RecX is a bacterial regulatory protein, here from Pseudomonadota, best known for restraining the recombination protein RecA. The site in question is a mostly helical patch of its surface, where leucine and tyrosine side chains lie among charged and polar ones.

The target sequence: MENDEKKPVSPRKKRKITPERLKNVALYYLERFDSSADNLRRVLNRRVFDHARENPDFDRRQAEAWIEDIIAGFERVGYLDDARYAEAKISAYLAAGKPERWIRQKMKQKGVQDEVTEEILSATEIDEEKAAENFARKKKIGPFRKSGEERNACRQKDLAALVRAGFGYEIAKNVIGGEFFDESI

The starting design, a 65-residue minibinder: RRLTPRERRFRRLMIRFHVLLNKRQQNDASGSSSARDDRAFEESEAQLRREFPPAFERFLEEINA

Computed backbone of the complex, before any changes:
Amino acid sequence: MENDEKKPVSPRKKRKITPERLKNVALYYLERFDSSADNLRRVLNRRVFDHARENPDFDRRQAEAWIEDIIAGFERVGYLDDARYAEAKISAYLAAGKPERWIRQKMKQKGVQDEVTEEILSATEIDEEKAAENFARKKKIGPFRKSGEERNACRQKDLAALVRAGFGYEIAKNVIGGEFFDESI
Amino acid sequence: RRLTPRERRFRRLMIRFHVLLNKRQQNDASGSSSARDDRAFEESEAQLRREFPPAFERFLEEINA
Repeated sequence: MENDEKKPVSPRKKRKITPERLKNVALYYLERFDSSADNLRRVLNRRVFDHARENPDFDRRQAEAWIEDIIAGFERVGYLDDARYAEAKISAYLAAGKPERWIRQKMKQKGVQDEVTEEILSATEIDEEKAAENFARKKKIGPFRKSGEERNACRQKDLAALVRAGFGYEIAKNVIGGEFFDESI
Repeated sequence: RRLTPRERRFRRLMIRFHVLLNKRQQNDASGSSSARDDRAFEESEAQLRREFPPAFERFLEEINA
């Protein structure tokens, strides 16, 4: 039974980057996170970039080719599928009441092509006016402010809040000047 | 096309198995061993063979080809 901690082999240079090493990084990432192909590519490229800074002779273009092979292989076996990833994320965001503009920006940040996002959004029945109403009710703005004086004084501010959250301008106008307190007909 | 819950489970278990397989191969190549890693690998393999026998066998054939 060993009583001593294993002594490290002499200090080595920065850890070598190999195709096998990058594949392991990618597998560990996907074990913890679902991902688009482009986001995973960025994760692996960051590892290559960090290595290249400390190893000037490192062939970055060869490493980029290794990354493309890894991505393609993961797509073939189904570890990566941008349409599946996007559908799951967009479904969750819609259930959370996020507006379409917010969703588009979020999916782009996650590396999903706009074409994929638009296809999913166009196939989904969305009541964005209801989502904006719920946002205003939760924030107690627009028609959900307690006094008419406050509602009038804050009308532009409340409109801006809905637009800043990502709701369409016409939808935001309908909610803030809306029928929840309609005193005409 | 959304994956069914069963397909999602298979994908998750397959990635986990692949991680453990590579770790075991690296340990073997370096002459080291880890009882924890070996148990995790064996449990992962057994789970896939039990829950997804045809799909897991095809996956094994693909990685050995």

On RecX, one helical stretch contributed Glu20, Lys23, Asn24, Leu27, Tyr28, Leu30 and Glu31, while a second region, from Arg76 to Ser91, included a loop carrying Tyr79. The binder met this surface mainly with its first helix and the loop before it.

All structures and changes in binding described here came from a computer model assessing predicted interfaces, and none was measured. Each variant was built on the best design so far and compared with it.

## Variant 1: Arg16 to Phe, Asn22 to Asp

Two residues in the binder's first helix changed together. Arg16, which formed a salt bridge with RecX Glu31, became Phe, and Asn22, which hydrogen-bonded to RecX Asn24, became Asp. Predicted affinity decreased sharply.

The model could not place this variant on the target with confidence. Losing a salt bridge while adding a negative charge may have been costly against a helix bearing two glutamates, but the pair did not reveal each mutation's share.

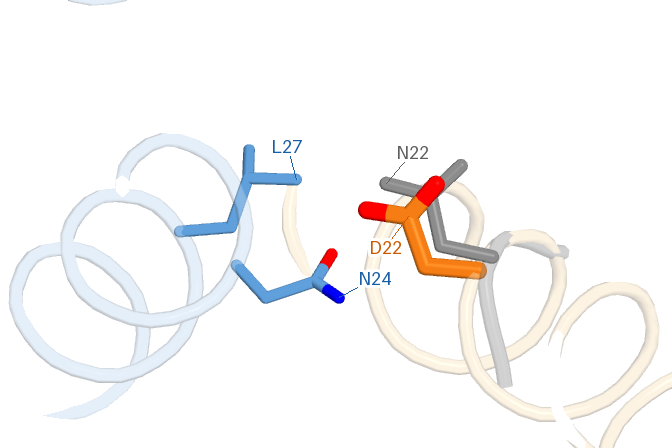
Asn22 to Asp, laid onto the earlier design's pose, with the old side chain in gray, the new one in orange and RecX Asn24 and Leu27 in blue. Dashes in these pictures mark polar contacts in a single prediction; the discussion ignores those that don't recur across predictions.

## Variant 2: Ile15 to Phe

Ile15, in the binder's first helix, nestled against RecX Leu30, Glu31 and Tyr79. With Phe in its place, the design was far less likely to bind, by the model.

No reliable bound arrangement emerged. Both side chains are hydrophobic, so the likely problem was shape: a broad, rigid ring may not fit where isoleucine did.

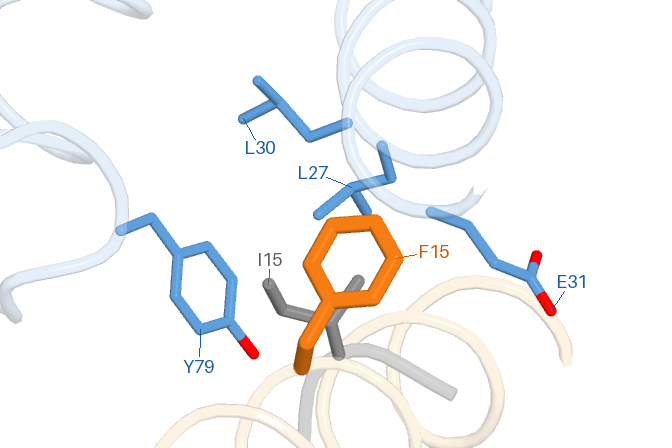
Ile15 to Phe, beside RecX Leu27, Leu30, Glu31 and Tyr79.

## Variant 3: Arg1 to His, Arg11 to Trp

Arg1, in the binder's opening loop, made a backbone hydrogen bond to RecX Glu87. Arg11, in the first helix, formed a salt bridge with RecX Asp34, hydrogen-bonded to the backbone of Tyr79, and leaned on Tyr79 and Arg84. Changing these arginines to His and Trp, respectively, was predicted to impair binding.

The new contacts were too uncertain to read. Trp cannot form a salt bridge, which offered one explanation, though either mutation could have contributed.

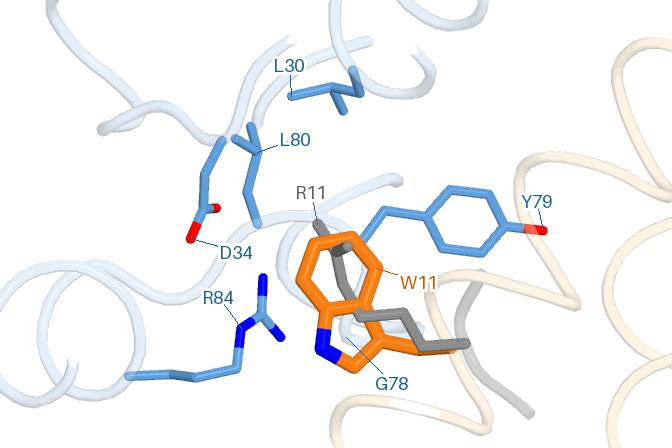
Arg11 to Trp, with RecX Asp34, Tyr79, Arg84 and their neighbors.

## Variant 4: Ile15 to Val, Lys23 to Leu

In the first helix, Val replaced the binder's Ile15, which touched RecX Leu30, Glu31 and Tyr79, and Leu replaced the binder's Lys23, which only grazed RecX Tyr28. The predicted effect was strongly negative.

The model found no convincing way to dock the variant. Valine is one carbon smaller than isoleucine and may have underfilled a central spot, although an effect from position 23 could not be excluded.

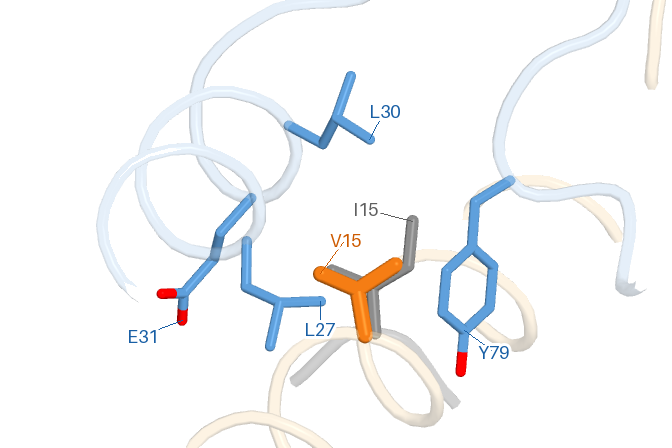
Ile15 to Val, among RecX Leu27, Leu30, Glu31 and Tyr79.

## Variant 5: Asn22 to Asp

The binder's Asn22, the hydrogen-bond partner of RecX Asn24, was now changed to Asp alone. Predicted affinity decreased.

Again the placement was uncertain. Asp has nearly the shape of Asn, but it is charged and its side chain cannot donate a hydrogen bond, and either difference could have mattered. The milder loss than in variant 1 suggested that Arg16 to Phe had done harm of its own there.

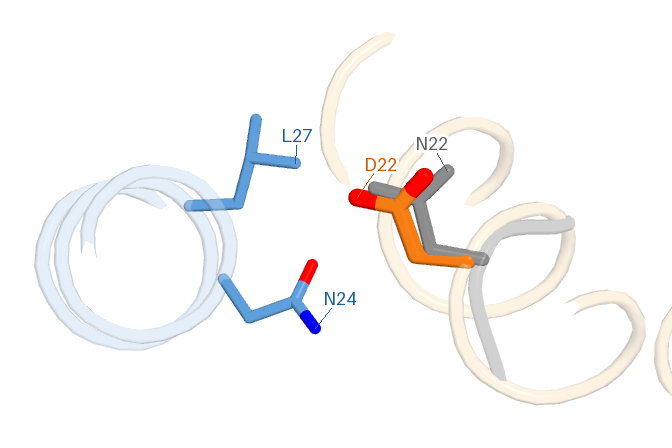
Asn22 to Asp, next to RecX Asn24 and Leu27.

## Variant 6: His18 to Tyr

His18, in the binder's first helix, rested against RecX Leu27 and Tyr79 and hydrogen-bonded to the latter. Swapping it for Tyr was predicted to impair binding severely.

There was no trustworthy complex to inspect. Tyrosine is also aromatic and can hydrogen-bond, but its polar group reaches farther out, probably too far for the space histidine occupied.

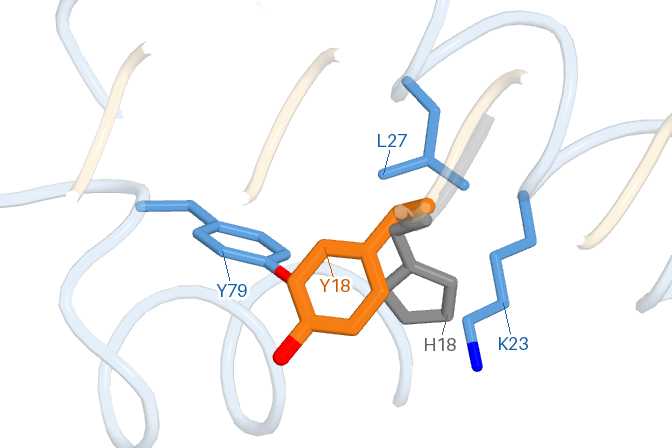
His18 to Tyr, overlaid on the earlier design's pose, with RecX Lys23, Leu27 and Tyr79.

## Variant 7: Arg11 to Trp

This time Arg11 to Trp stood alone, replacing the binder side chain that contacted RecX Asp34, Tyr79 and Arg84. By the model, the variant was less likely to bind.

Its position on the target remained unresolved. The mutation was enough by itself to give a setback like that of variant 3, perhaps because the bulky double ring could not settle where the flexible arginine had.

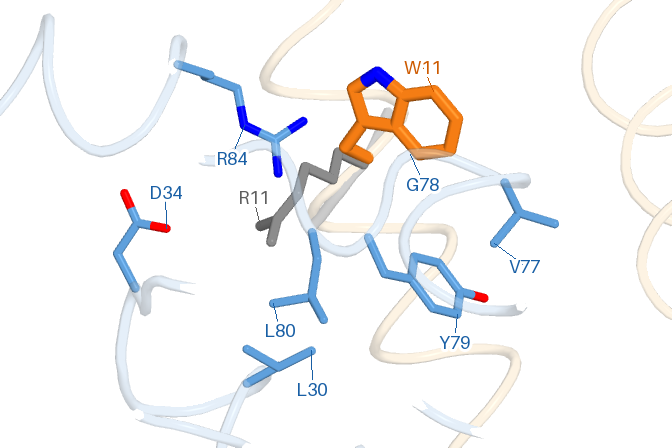
Arg11 to Trp, near RecX Leu30, Asp34, Val77, Tyr79 and Arg84.

## Variant 8: Ile15 to Leu, Glu45 to Arg

The binder's Ile15, lying against RecX Leu30, Glu31 and Tyr79, became Leu. Glu45, in the second helix and without a lasting target contact, became Arg. Predicted affinity was essentially unchanged, and the starting design remained the best design so far.

Leu15 still touched RecX Leu30 and Tyr79, though no longer Glu31. Leucine and isoleucine are the same size, which may explain why this variant was tolerated when those carrying Phe or Val were not.

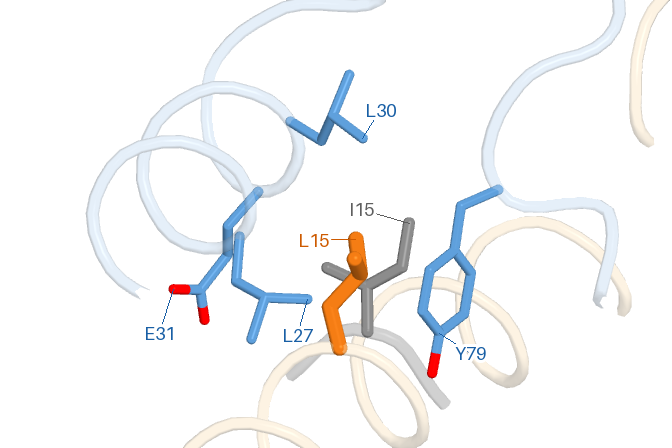
Ile15 to Leu, with RecX Leu27, Leu30, Glu31 and Tyr79.

## Variant 9: Arg11 to Leu

The binder's Arg11 had a salt bridge to RecX Asp34 and a hydrogen bond to the Tyr79 backbone, while also sitting against Tyr79 and the positively charged Arg84. Replacing it with Leu was predicted to improve binding, and this became the best design so far.

Leu11 simply pressed against RecX Tyr79. The polar bonds were gone, as was the packing of the binder's Met14 against that tyrosine. Relief from repulsion by Arg84 may have outweighed those losses. Trp had removed the charge too, so leucine's more compact shape probably mattered as well.

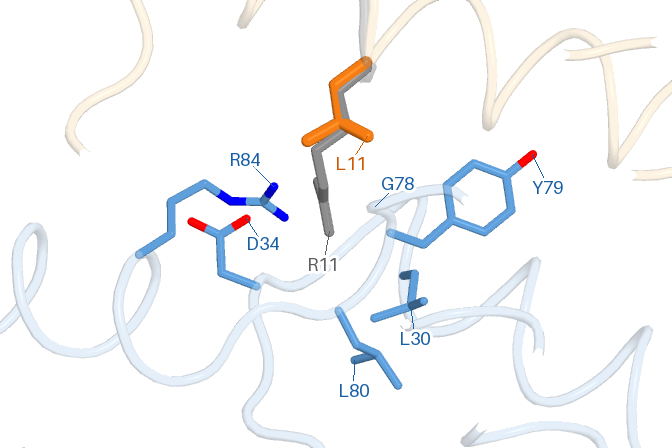
Arg11 to Leu, beside RecX Leu30, Asp34, Tyr79 and Arg84.

## Variant 10: Asn22 to Met

With Leu11 in place, the binder's Asn22, which touched and hydrogen-bonded to RecX Asn24, was changed to Met. Predicted affinity increased, and the mutation was carried forward.

Met22 lay across RecX Glu20, Lys23 and Asn24. Even charged residues have nonpolar carbons along their side chains, and the long, flexible methionine likely gained more by covering these than it lost with the hydrogen bond.

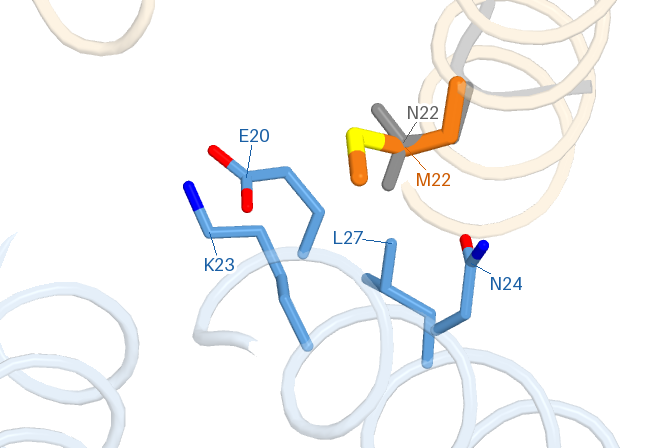
Asn22 to Met, with RecX Glu20, Lys23, Asn24 and Leu27.

## Variant 11: His18 to Ile

In the design carrying Leu11 and Met22, Ile replaced His18, which still contacted RecX Leu27 and Tyr79 and hydrogen-bonded to the tyrosine. The predicted effect was large and negative.

The model could not settle on a bound structure. Since both an aromatic and an aliphatic replacement had fared badly, the position seemed to need histidine's combination of a small, flat ring and a well-placed polar atom.

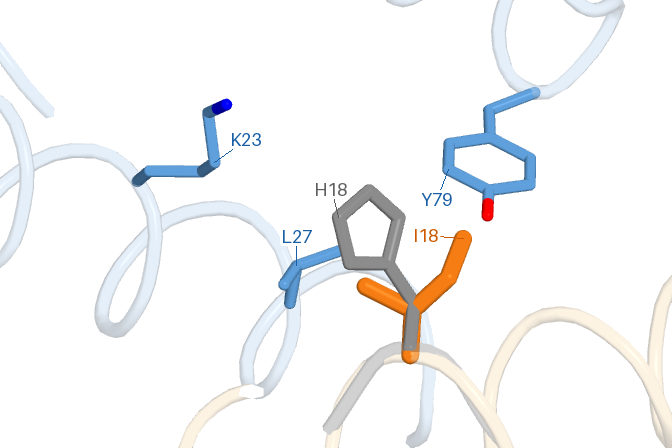
His18 to Ile, superimposed on the earlier design's pose, near RecX Lys23, Leu27 and Tyr79.

## Variant 12: Met22 to Glu

The binder's Met22, spanning RecX Glu20, Lys23 and Asn24, was exchanged for Glu. The model judged this variant less likely to bind, so Met stayed.

Glu22 touched RecX Lys23 and formed a salt bridge with it, but lost the contacts with Glu20 and Asn24. The charge pair apparently did not repay the lost packing, and the target's nearby Glu20 may have made an acid less welcome.

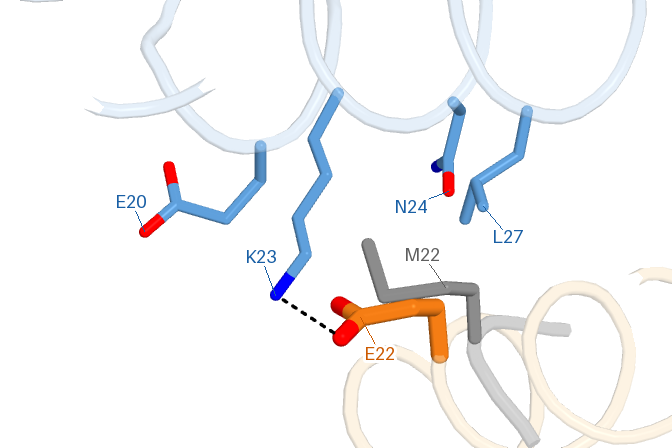
Met22 to Glu, alongside RecX Glu20, Lys23, Asn24 and Leu27.

## Variant 13: Met22 to His

The same methionine, with its contacts to RecX Glu20, Lys23 and Asn24, was next changed to His. Predicted affinity decreased steeply.

His22 touched RecX Glu20 and Asn24 and hydrogen-bonded to the Glu20 backbone, but no longer reached Lys23. Farther away, the binder's Glu62 lost its salt bridge with RecX Arg76. The stiff ring may have shifted how the binder sat, gaining a local bond at the expense of a distant one.

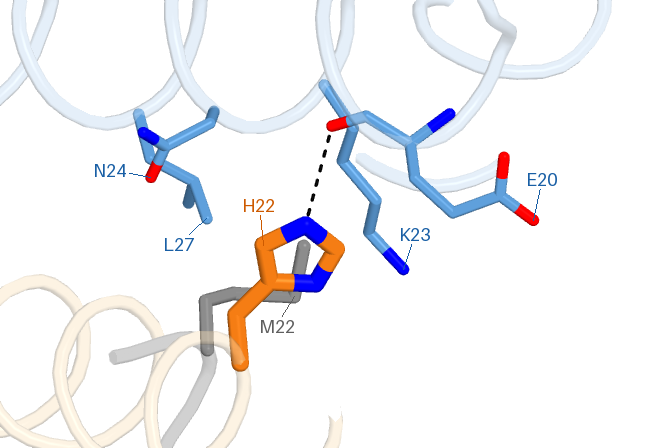
Met22 to His, among RecX Glu20, Lys23, Asn24 and Leu27.

## Variant 14: Met14 to Gly, Phe59 to Leu

Met14, in the binder's first helix, by now only brushed RecX Tyr79, while Phe59, in the third helix, sat against RecX Val77 and Tyr79. They became Gly and Leu, respectively. The predicted effect was positive, and both joined Leu11 and Met22 in the best design so far.

Gly14 remained at the fringe of Tyr79, and Leu59 kept both of the phenylalanine's partners, so the contacts did not explain the gain. Less crowding around the tyrosine was one possibility, but neither mutation could be credited separately.

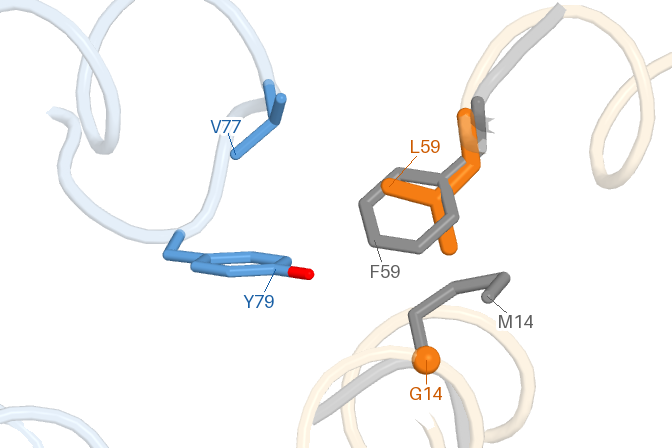
Phe59 to Leu and Met14 to Gly, with RecX Val77 and Tyr79.

## Variant 15: Leu3 to Trp, Gly14 to Leu

Trp replaced Leu3, a binder loop residue resting on RecX Arg84, and Leu replaced Gly14, which hardly met RecX Tyr79. Together they were predicted to impair binding, and neither was kept.

Trp3 still contacted Arg84. Leu14 now pressed on Tyr79, while the binder's Leu59 lost its contact with that ring. This suggested that positions 14 and 59 competed for room, although the tryptophan may also have played a part.

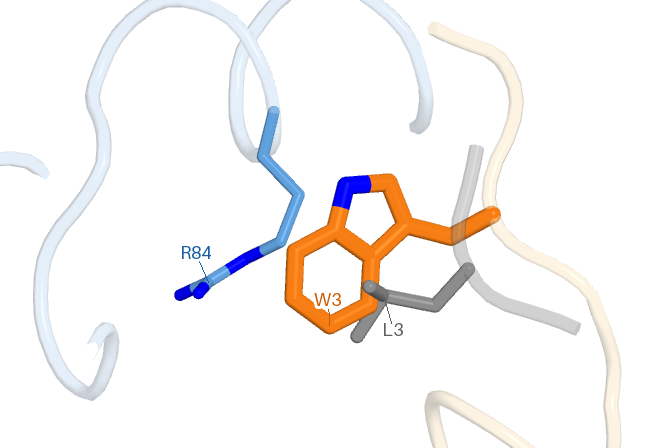
Leu3 to Trp, next to RecX Arg84.

## Variant 16: Arg8 to Ala

Arg8, in the binder's first helix, had no consistent contact with the target. Trimming it to Ala had a roughly neutral predicted effect, and the mutation was not carried forward.

Ala8 did not engage RecX either, so this side chain probably contributed little to the interface.

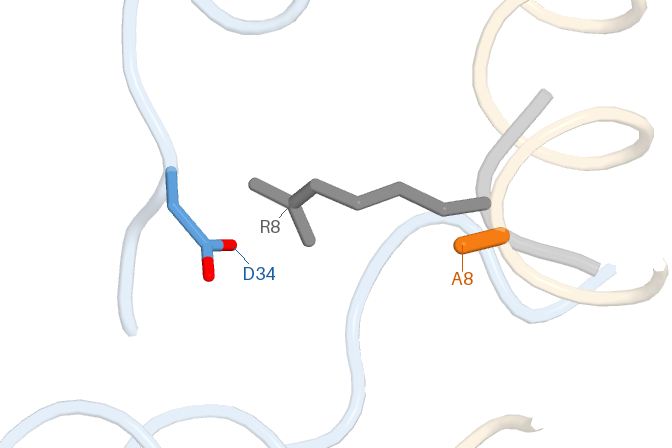
Arg8 to Ala, shown with RecX Asp34.

## Variant 17: Arg2 to Tyr, Ile15 to Val

In the best design so far, the loop residue Arg2 hydrogen-bonded to RecX Ser91, and Ile15 touched RecX Leu27, Glu31 and Tyr79. With Tyr and Val in their respective places, the binder was much less likely to bind, by the model.

Tyr2 lost the hydrogen bond and only skimmed RecX Glu87, and the binder's Arg1 stopped packing against that glutamate. Val15 kept the isoleucine's partners and added Leu30. The contacts pointed toward the loop, yet both variants containing Val15 had fared very poorly, so either mutation may have been responsible.

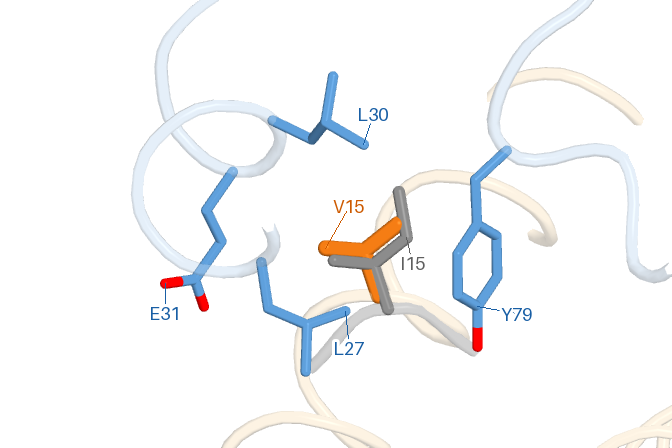
Ile15 to Val, beside RecX Leu27, Leu30, Glu31 and Tyr79.

## What RecX wants from a binder

The best design overall was variant 14, which combined Arg11 to Leu, Met14 to Gly, Asn22 to Met and Phe59 to Leu. Its interface was confidently modelled, and its predicted affinity was far higher than that of the start.

Its sequence: RRLTPRERRFLRLGIRFHVLLMKRQQNDASGSSSARDDRAFEESEAQLRREFPPAFERLLEEINA

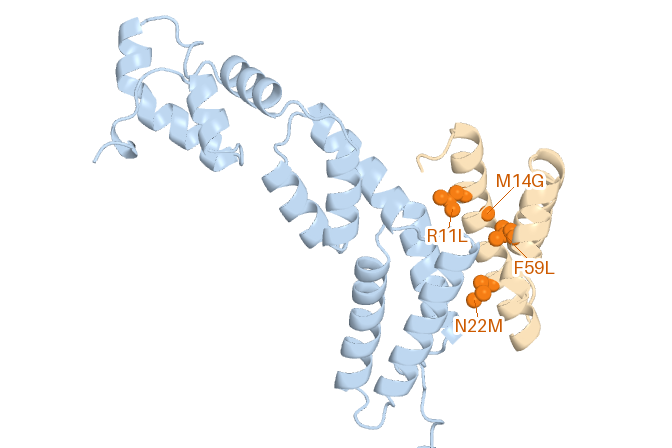
The whole final complex, with RecX in pale blue, the binder in pale orange and the side chains that differ from the start as orange spheres.

The predictions favored a close fit around RecX Tyr79, built from medium-sized side chains. On the binder, that meant Leu at 11, Ile or possibly Leu at 15, and His at 18 for both packing and a hydrogen bond, with Gly14 and Leu59 favored as a pair. At position 22, they preferred a flexible, nonpolar Met lying across RecX Glu20, Lys23 and Asn24. The binder's Val19, never varied, covered RecX Leu27, Tyr28 and Glu31.

Around this core, the favored design had salt bridges from Arg16 to RecX Glu31 and from Glu62 to RecX Arg76, and its opening loop held RecX Arg84, Glu87 and Ser91. These looked worth preserving, though none was tested in isolation.

The predictions disfavored bulky rings at binder positions 11 and 15, Tyr or Ile at 18, and an acid or His at 22. Val15 and Leu14 were also suspect, though seen only alongside other mutations. At positions 11 and 22, a well-fitting nonpolar side chain was predicted to serve better than one offering a salt bridge or hydrogen bond.